# Fitting an antibody to the surface of NirD

The site on the nitrite reductase small subunit NirD poses a mixed chemical problem. Aromatic rings and prolines invite nonpolar packing, but they lie among charged side chains and exposed backbone groups that are costly to bury without a partner.

The target sequence is: MWQKVATISEIEEGQAKPVDAGGKPVALFKVEGQFYALDNTCPHRGGPLGEGYLKGTEVTCPWHAWTFDVKTGACQGIPGVKQATFPVKIEGDDVLVDV

The starting antibody Fv is: VH: QVQLQQSGADLVRPGASVKLSCTASGFDVTEDTLHWVKQRPEQGLEWIGRIYAGLRRPKYAPKFQDKATLTADTSSNTAYLQLSSLTSEDTAVYYCGRVADPLSWGQGTTLTVSS VL: DIVMTQSQKLMSTSVGDRVSITCKASQIVFQYLAWYQQKPGQSPKPLIYLTTKRYTGVPDRFTGSGSGTDFTLTINNVQSDDLADYFCLQLFKFPLTFGAGTKLELK

Co-folded model of the target and the binder:
């Protein structure tokens, strides 16, 4: 179900931001002009990925520094660990996430 | 055993700077994120910021952005909080810790700023 | 900044009682809520994370509940050792913010 989570102007290039997608916490990222979304809750101990450090396509969790690819959800260095991803689309100035 | 050992109490004059330390044992700071918290009786607990020690990437609460500097020395497994331009408002107990983890806070460092 | 409000500053109880300490967020923090215990002269000790999950070593008489903006720490069968300040902490958005605390004392 598509949920408006932000406007385009609310997110800067290279920014990670936690957003509310219809009651679900989602981490929203802008990388090279494109938006990506992960479940906000790190699978390790629940750290908020939207408050993580984004470098390129990799976000580092603010609790225990686990690192995820924002496009695929793959956890770096830990095979088999993958964060849930959500589709993102733009309608006018609105950023929408399908949760 | 995971432990965070903080530097001892300090008494400093207004206008000076101070650098508080937090040394980890039982884990490598480069594989974790350390947070700093200020505690005063009337102001309660205030989050100062966090640092990814391995990346040397600090983030600060806006209130502390011009007051605090977070650094780390990975060779000594130690994180630091530097406080500048000290005033009486900086008199507090300062904690370092790993948020959302057992045994997550050091014992605290009491800083007294007095003329 | 998200303001965390603990409306009770001081609560008096007896050994064996059930006590509920409340915490309200000024905006939604989902399940990202922790509870800490602090005894006089000691550093804060974590009790609960993600609203309901106990840290290792925390007795099961401590339970967390709530969601969104309204949260409760319940202490069943209060013991004399539970005399402390209790703080909530939201962990959803930086800057992380604490409640002002609730002091629990025994009658």
């Amino acid at each position: 179900m598509w949920q408006k989570v932000a406007t385009i102007s609310e997110i800067e290039e290279g920014q990670a931001k936690p957003v509310d997608a219809g009651g679900k916490p989602v981490a929203l990222f802008k990388v090279e002009g494109q938006f990506y979304a992960l479940d906000n809750t790190c699978p390790h101990r629940g750290g908020p990925l939207g408050e993580g450090y984004l470098k390129g396509t990799e976000v580092t969790c603010p609790w225990h520094a686990w690192t995820f690819d924002v496009k695929t959800g793959a956890c770096q260095g830990i095979p088999g660990v993958k964060q849930a991803t959500f589709p993102v689309k733009i309608e006018g100035d609105d950023v929408l996430v399908d949760v | 055993q995971v432990q965070l050992q903080q530097s001892g109490a300090d008494l400093v004059r207004p206008g000076a700077s101070v650098k508080l330390s937090c040394t980890a044992s039982g884990f490598d700071v480069t594989e974790d994120t350390l947070h700093w918290v200020k505690q005063r009786p009337e102001q309660g607990l205030e989050w100062i910021g966090r640092i990814y020690a391995g990346l040397r990437r600090p983030k600060y609460a806006p209130k502390f952005q011009d007051k605090a500097t977070l650094t780390a020395d990975t060779s000594s497994n130690t994180a630091y909080l530097q406080l500048s331009s000290l005033t009486s408002e900086d008199t507090a107990v300062y904690y370092c810790g790993r948020v959302a983890d057992p045994l997550s806070w050091g014992q605290g460092t009491t800083l007294t700023v007095s003329s | 900044d998200i303001v965390m409000t603990q409306s009770q500053k001081l609560m008096s109880t007896s050994v064996g009682d059930r006590v509920s300490i409340t915490c309200k967020a000024s905006q939604i923090v989902f399940q990202y809520l922790a509870w800490y215990q602090q005894k006089p002269g000691q550093s804060p000790k974590p009790l609960i994370y993600l609203t309901t999950k106990r840290y290792t070593g925390v007795p099961d008489r401590f339970t967390g509940s709530g969601s969104g903006t309204d949260f409760t720490l319940t202490i069943n069968n209060v013991q004399s050792d539970d005399l402390a300040d209790y703080f909530c902490l939201q962990l959803f958005k930086f800057p992380l913010t604490f409640g002002a605390g609730t002091k629990l004392e025994l009658k």

Numbering is sequential along each chain. All structures and binding effects here are predictions from computer models, not measurements. Each variant is compared with the parent sequence, the best design so far, and its substitutions are dropped unless stated otherwise.

## Heavy-chain p.Thr33Leu + p.Tyr52Met

Do these substitutions increase binding, decrease it or leave it unchanged? Predicted binding decreases.

In CDR-H1, Thr33 hydrogen-bonds to the backbone of target Pro62, whereas leucine only packs against Pro62 and Ala65. In CDR-H2, Tyr52 bonds to the backbone of target Tyr53, Thr60 and Cys61, whereas methionine only packs against the first two. Nonpolar contact seems a poor exchange for these bonds.

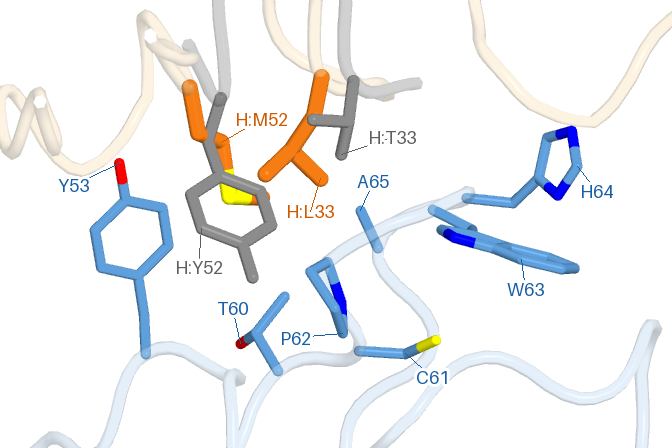
Heavy-chain p.Thr33Leu + p.Tyr52Met near target Tyr53, Thr60 and Pro62, with old side chains gray, new ones orange and target residues blue. Here and below, any dashes link polar atoms that lie close in one sampled model; a bond that most other predictions lack is treated as absent in the text.

## Heavy-chain p.Glu31Asp + light-chain p.Phe94Tyr

Does this pair impair binding? Yes, in the model it does.

Heavy-chain Glu31 grazes target His64 and Ala65, and the shorter aspartate grazes only His64. In CDR-L3, Tyr94 keeps the packing and backbone hydrogen bond with target Glu51 but loses Pro62. These small changes do not clearly explain the decline.

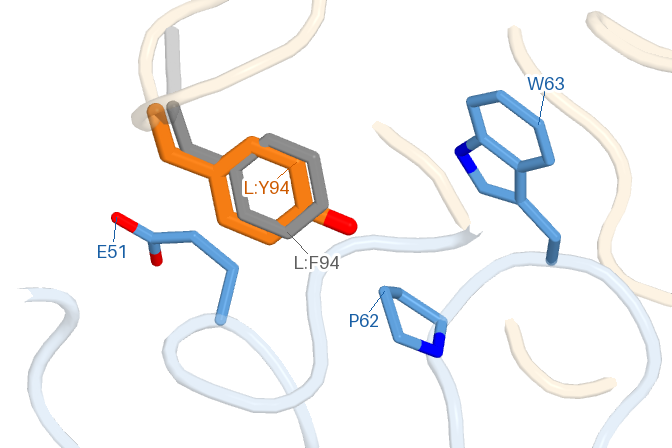
Light-chain p.Phe94Tyr near target Glu51, Pro62 and Trp63.

## Heavy-chain p.Thr33Met + p.Tyr52Asn

If we make these substitutions, do we lose affinity? Yes, predicted affinity falls.

Met33 trades threonine's bond to target Pro62 for packing and a backbone-to-backbone bond with Trp63. Asn52 merely brushes target Ala65, abandoning tyrosine's contacts from Tyr53 to Pro62. Losing the ring and its bonds may outweigh what methionine adds.

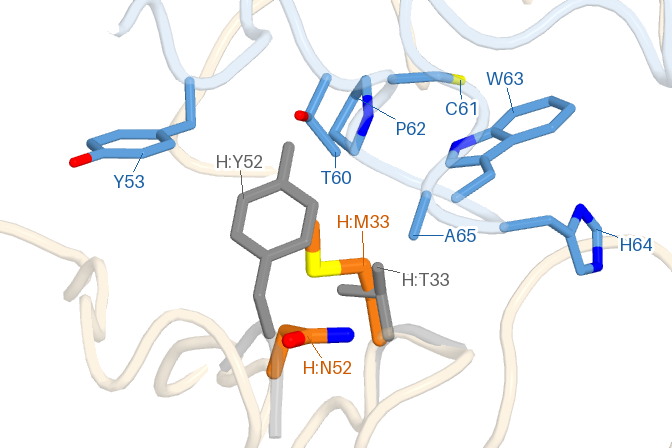
Heavy-chain p.Thr33Met + p.Tyr52Asn near target Tyr53, Pro62, Trp63 and Ala65.

## Heavy-chain p.Asp32Tyr + light-chain p.Tyr32Trp

Can you tell whether this pair damages the interface? Binding is predicted to benefit, and this variant becomes the parent sequence.

Heavy-chain Tyr32 packs against target His64, as aspartate did. In CDR-L1, the old tyrosine hydrogen-bonds to target Asn40 and Thr41. Tryptophan instead bonds to the Gly46 backbone and extends the packing on Pro25, Thr41 and Pro48 to Asn40 and Trp63. Its broad ring and NH donor plausibly suit these loops, though the substitutions share the credit. Meanwhile, heavy-chain Arg50 gains bonds to target Glu51 and Tyr53, while heavy-chain Tyr52 loses some of its own bonds.

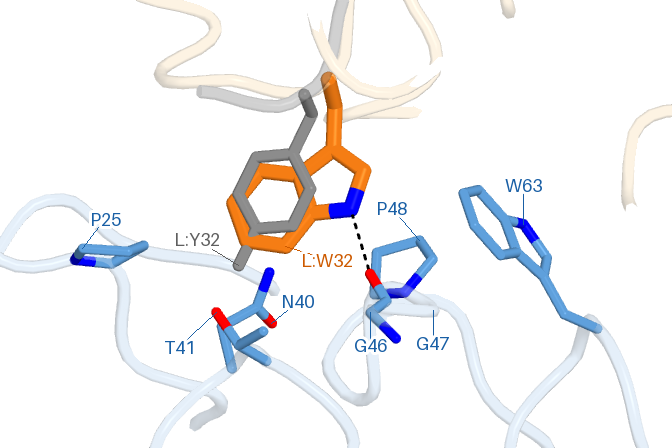
Light-chain p.Tyr32Trp near target Pro25, Gly46, Pro48 and Trp63.

## Heavy-chain p.Arg57Asn + light-chain p.Phe30Lys

Does binding rise, fall or hold with this pair? It is predicted to fall sharply.

In the parent, heavy-chain Arg57 packs against target Tyr53 and bonds to the Leu54 backbone. Light-chain Phe30 lies across target Asp20, Gly23, Lys24 and Pro25. The variant cannot be placed reliably, so its contacts are unknown. Replacing a flat ring with a positive charge beside Lys24 is one plausible cause.

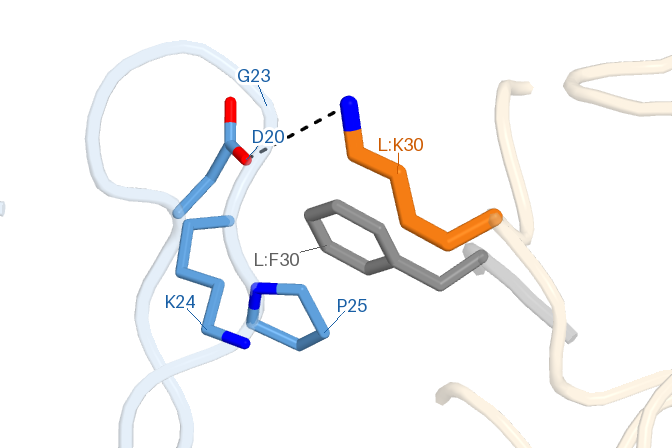
Light-chain p.Phe30Lys near target Asp20, Gly23, Lys24 and Pro25.

## Heavy-chain p.Tyr52Phe + light-chain p.Trp32Tyr

Is binding impaired by these substitutions? Yes, severely, according to the prediction.

Heavy-chain Phe52 still packs against target Tyr53 and Thr60 but loses the Ala65 contact and the bond to Tyr53. Light-chain Tyr32 regains bonds to target Asn40 and Thr41, yet gives up the Gly46 bond and packing on Asn40, Thr41 and Trp63. The smaller ring may cover these loops less well.

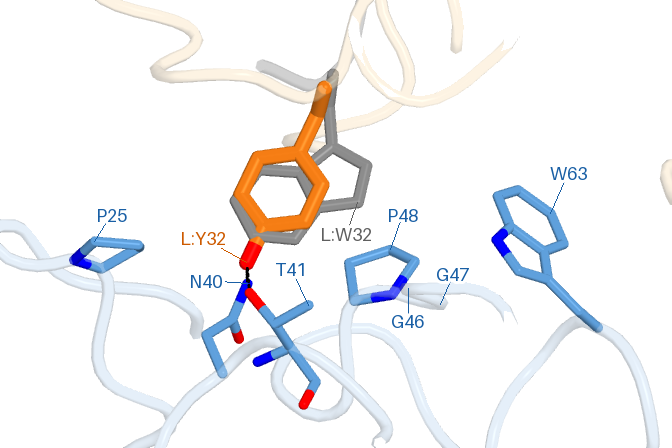
Light-chain p.Trp32Tyr near target Asn40, Thr41, Gly46 and Trp63.

## Heavy-chain p.Thr33Ile + p.Tyr52Ile

Do we lose affinity with two isoleucines here? Yes, modelled affinity drops.

Ile33 packs against target Pro62, Trp63 and Ala65 but lacks threonine's hydroxyl for the Pro62 backbone. Ile52 retains packing on target Tyr53 and Thr60 without the hydrogen bond, and heavy-chain Arg50 loses its contacts. Again, extra nonpolar contact apparently fails to replace polar pairing.

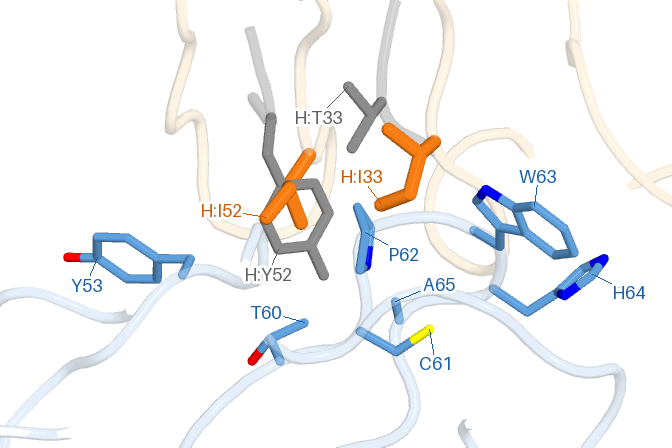
Heavy-chain p.Thr33Ile + p.Tyr52Ile near target Tyr53, Thr60 and Pro62.

## Light-chain p.Gln31Asn + p.Trp32Tyr

Would you say this pair damages the interface? Yes, predicted binding suffers greatly.

Gln31 hydrogen-bonds to target Thr41, while the shorter asparagine makes no lasting contact. Tyr32 again loses target Gly46 and Trp63, and heavy-chain Asp101 loses its salt bridge to target Arg45. Two steep declines now share the removal of tryptophan, which implicates that change without isolating it.

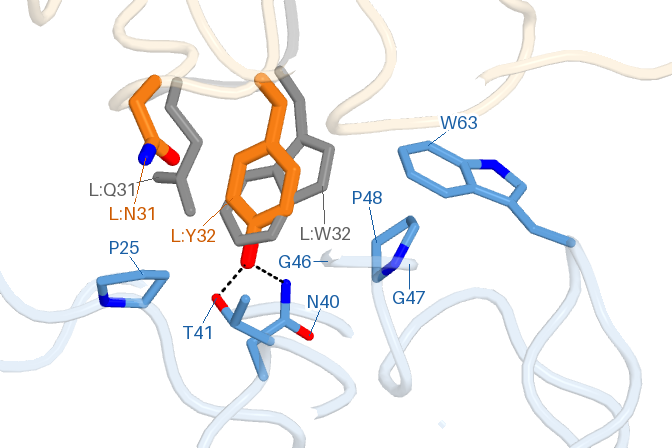
Light-chain p.Gln31Asn + p.Trp32Tyr near target Asn40, Thr41 and Gly46.

## Light-chain p.Tyr49Met + p.Leu91Ile + p.Phe92Gly

Is binding increased, decreased or unchanged by this trio? Computed binding is decreased.

Framework Met49 and CDR-L3 Ile91 both preserve packing against target Trp63. Gly92 only skims target Pro18, where phenylalanine packed, and neighboring Lys93 loses that proline too. Rings stack well on proline, so the missing ring is a reasonable suspect, although the heavy chain also loses bonds.

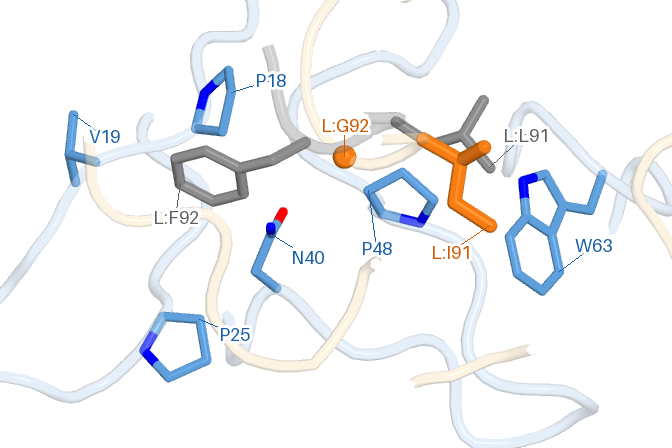
Light-chain p.Leu91Ile + p.Phe92Gly near target Pro18 and Trp63.

## Light-chain p.Leu91Tyr + p.Phe92Ala

Do these substitutions impair binding? Yes, the predicted loss is large.

Leu91 packs against target Trp63 in the parent, and Phe92 against Pro18. No dependable binding arrangement emerges for the variant. Tyrosine might crowd Trp63 while alanine leaves Pro18 uncovered, but there are no contacts to confirm this.

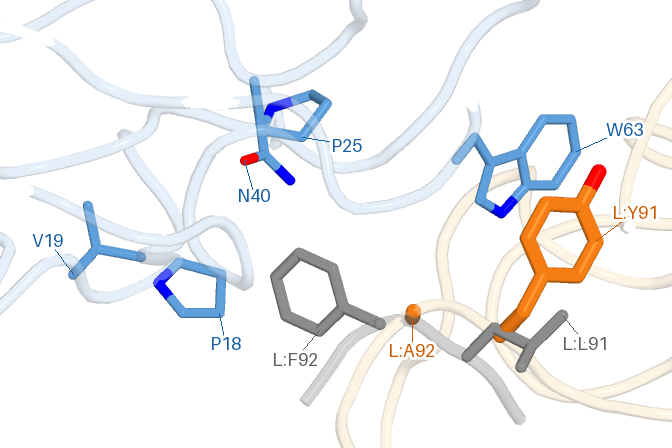
Light-chain p.Leu91Tyr + p.Phe92Ala near target Pro18, Val19 and Trp63.

## Heavy-chain p.Tyr52Phe + p.Leu55Arg

If we make this pair, do we lose affinity? No, predicted affinity stays about the same.

Phe52 loses its bond to target Tyr53 but keeps packing there. Arg55 packs against that ring as leucine did, presumably through its long stem. The tyrosine hydroxyl thus looks dispensable here, which points further toward light-chain Trp32 in the earlier decline involving Phe52.

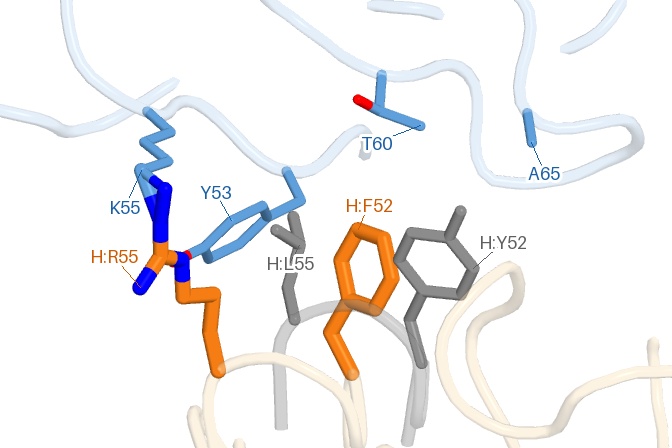
Heavy-chain p.Tyr52Phe + p.Leu55Arg near target Tyr53, Lys55 and Thr60.

## Heavy-chain p.Ala100Asp + light-chain p.Phe94Tyr

Can you tell whether these substitutions harm the interface? Binding is expected to benefit, and both enter the parent sequence.

In CDR-H3, Asp100 keeps alanine's contact with target Trp63 and adds packing and a hydrogen bond with His64, a natural partner for a carboxylate. Neighboring Asp101 loses a bond to that histidine. Light-chain Tyr94 contacts target Glu51 just as phenylalanine did. Aspartate is the likelier contributor, though it is not tested alone.

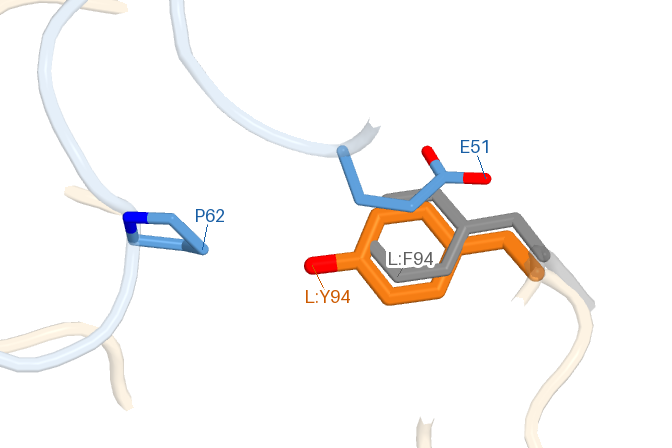
Light-chain p.Phe94Tyr near target Glu51 and Pro62.

## Heavy-chain p.Val99Phe + p.Pro102Asp + p.Leu103Ser

Does binding increase, decrease or hold with this trio? Predicted binding increases, and all three join the parent sequence.

None of the old CDR-H3 residues touches the target consistently, and of the new ones only Phe99 grazes Trp63. Direct contacts therefore explain little. The loop may settle differently, since heavy-chain Asp101 gains packing against target Arg45 and Trp63. Light-chain Phe92 also reaches target Val19, while light-chain Trp32 leaves Trp63.

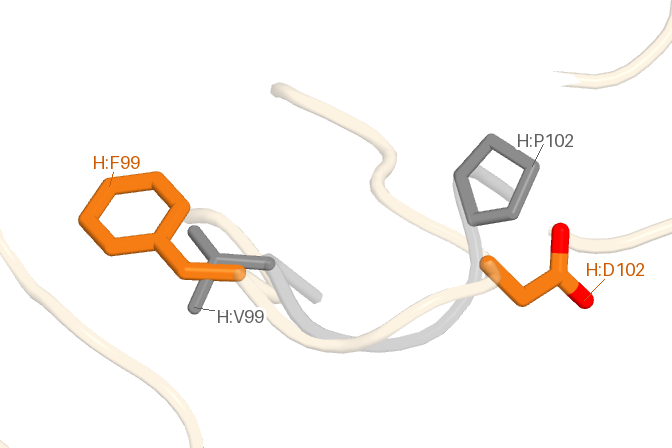
Heavy-chain p.Val99Phe + p.Pro102Asp, with no target residue close enough to be drawn.

## Heavy-chain p.Tyr32Leu + p.Asp100Leu + light-chain p.Lys93Tyr

Does this combination impair binding? Yes, modelled binding weakens.

Heavy-chain Leu32 loses tyrosine's packing on target His64 and only brushes Trp63. Leu100 packs against both, where aspartate touched Trp63, but removes a negative charge from the loop facing target Arg45. Light-chain Tyr93 keeps target Pro18, adds a backbone bond with Glu51 and ends lysine's like-charge approach to Lys17. That looks helpful, so the leucines seem the likelier cause.

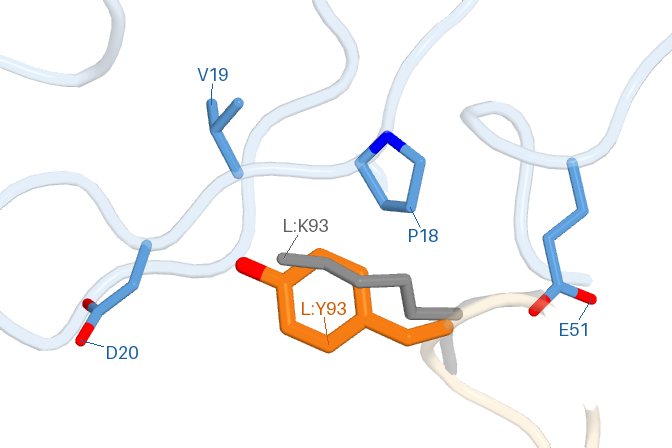
Light-chain p.Lys93Tyr near target Pro18, Val19, Asp20 and Glu51.

## Heavy-chain p.Glu31Asp + p.Arg57Ala

Do we lose affinity with this pair? No, predicted affinity is roughly kept, and the parent sequence stays.

Either acid at position 31 only grazes target Trp63 and Ala65. Ala57 loses arginine's bond to the target Leu54 backbone and just skims Tyr53. That bond appears expendable, which shifts suspicion for the earlier loss toward light-chain p.Phe30Lys.

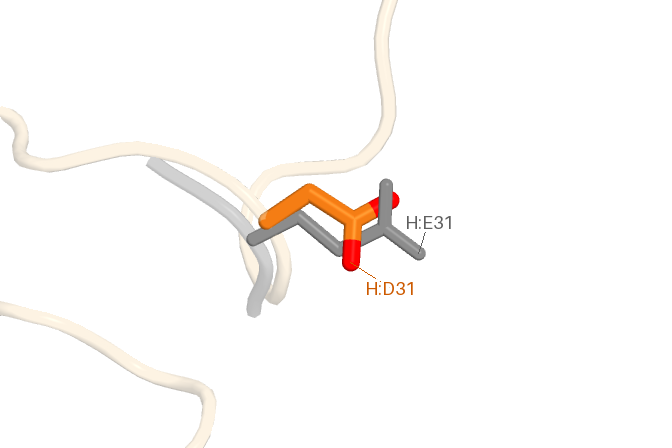
Heavy-chain p.Glu31Asp, with no target residue close enough to be drawn.

## The resulting design

The best design carries heavy-chain p.Asp32Tyr + p.Val99Phe + p.Ala100Asp + p.Pro102Asp + p.Leu103Ser and light-chain p.Tyr32Trp + p.Phe94Tyr. It is predicted to bind far better than the start, with a confidently modelled interface.

Its sequence is: VH: QVQLQQSGADLVRPGASVKLSCTASGFDVTEYTLHWVKQRPEQGLEWIGRIYAGLRRPKYAPKFQDKATLTADTSSNTAYLQLSSLTSEDTAVYYCGRFDDDSSWGQGTTLTVSS VL: DIVMTQSQKLMSTSVGDRVSITCKASQIVFQWLAWYQQKPGQSPKPLIYLTTKRYTGVPDRFTGSGSGTDFTLTINNVQSDDLADYFCLQLFKYPLTFGAGTKLELK

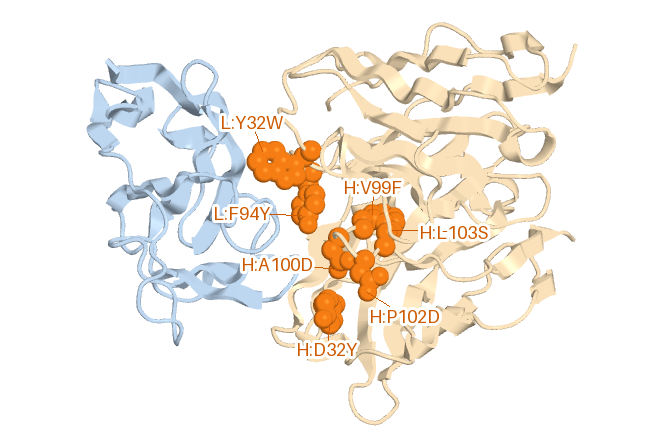
The whole final complex, with the target pale blue, the binder pale orange and side chains that differ from the start as orange spheres.

## What this target wants from a binder

On the light chain, the predictions favor broad rings: Trp32 against target Pro25, Pro48 and the Gly46 backbone, Phe30 across Asp20 to Pro25, and Phe92 on Pro18. They also favor keeping light-chain Gln31 within reach of target Thr41.

On the heavy chain, they favor Thr33 as a small hydrogen-bond donor to target Pro62, an aromatic residue at 52 against Tyr53, and Tyr32 against His64. An acidic CDR-H3 appears to suit target Arg45 and His64, with Asp101 bonding to both and Asp100 packing against Trp63. Heavy-chain positions 31, 55 and 57 seem more tolerant.

Since every substitution comes in combination, these assignments are inferences. The predictions argue against shrinking the contacting light-chain rings, placing lysine at light-chain 30 or a bulky ring at 91, and replacing heavy-chain Thr33 and Tyr52 together with nonaromatic side chains.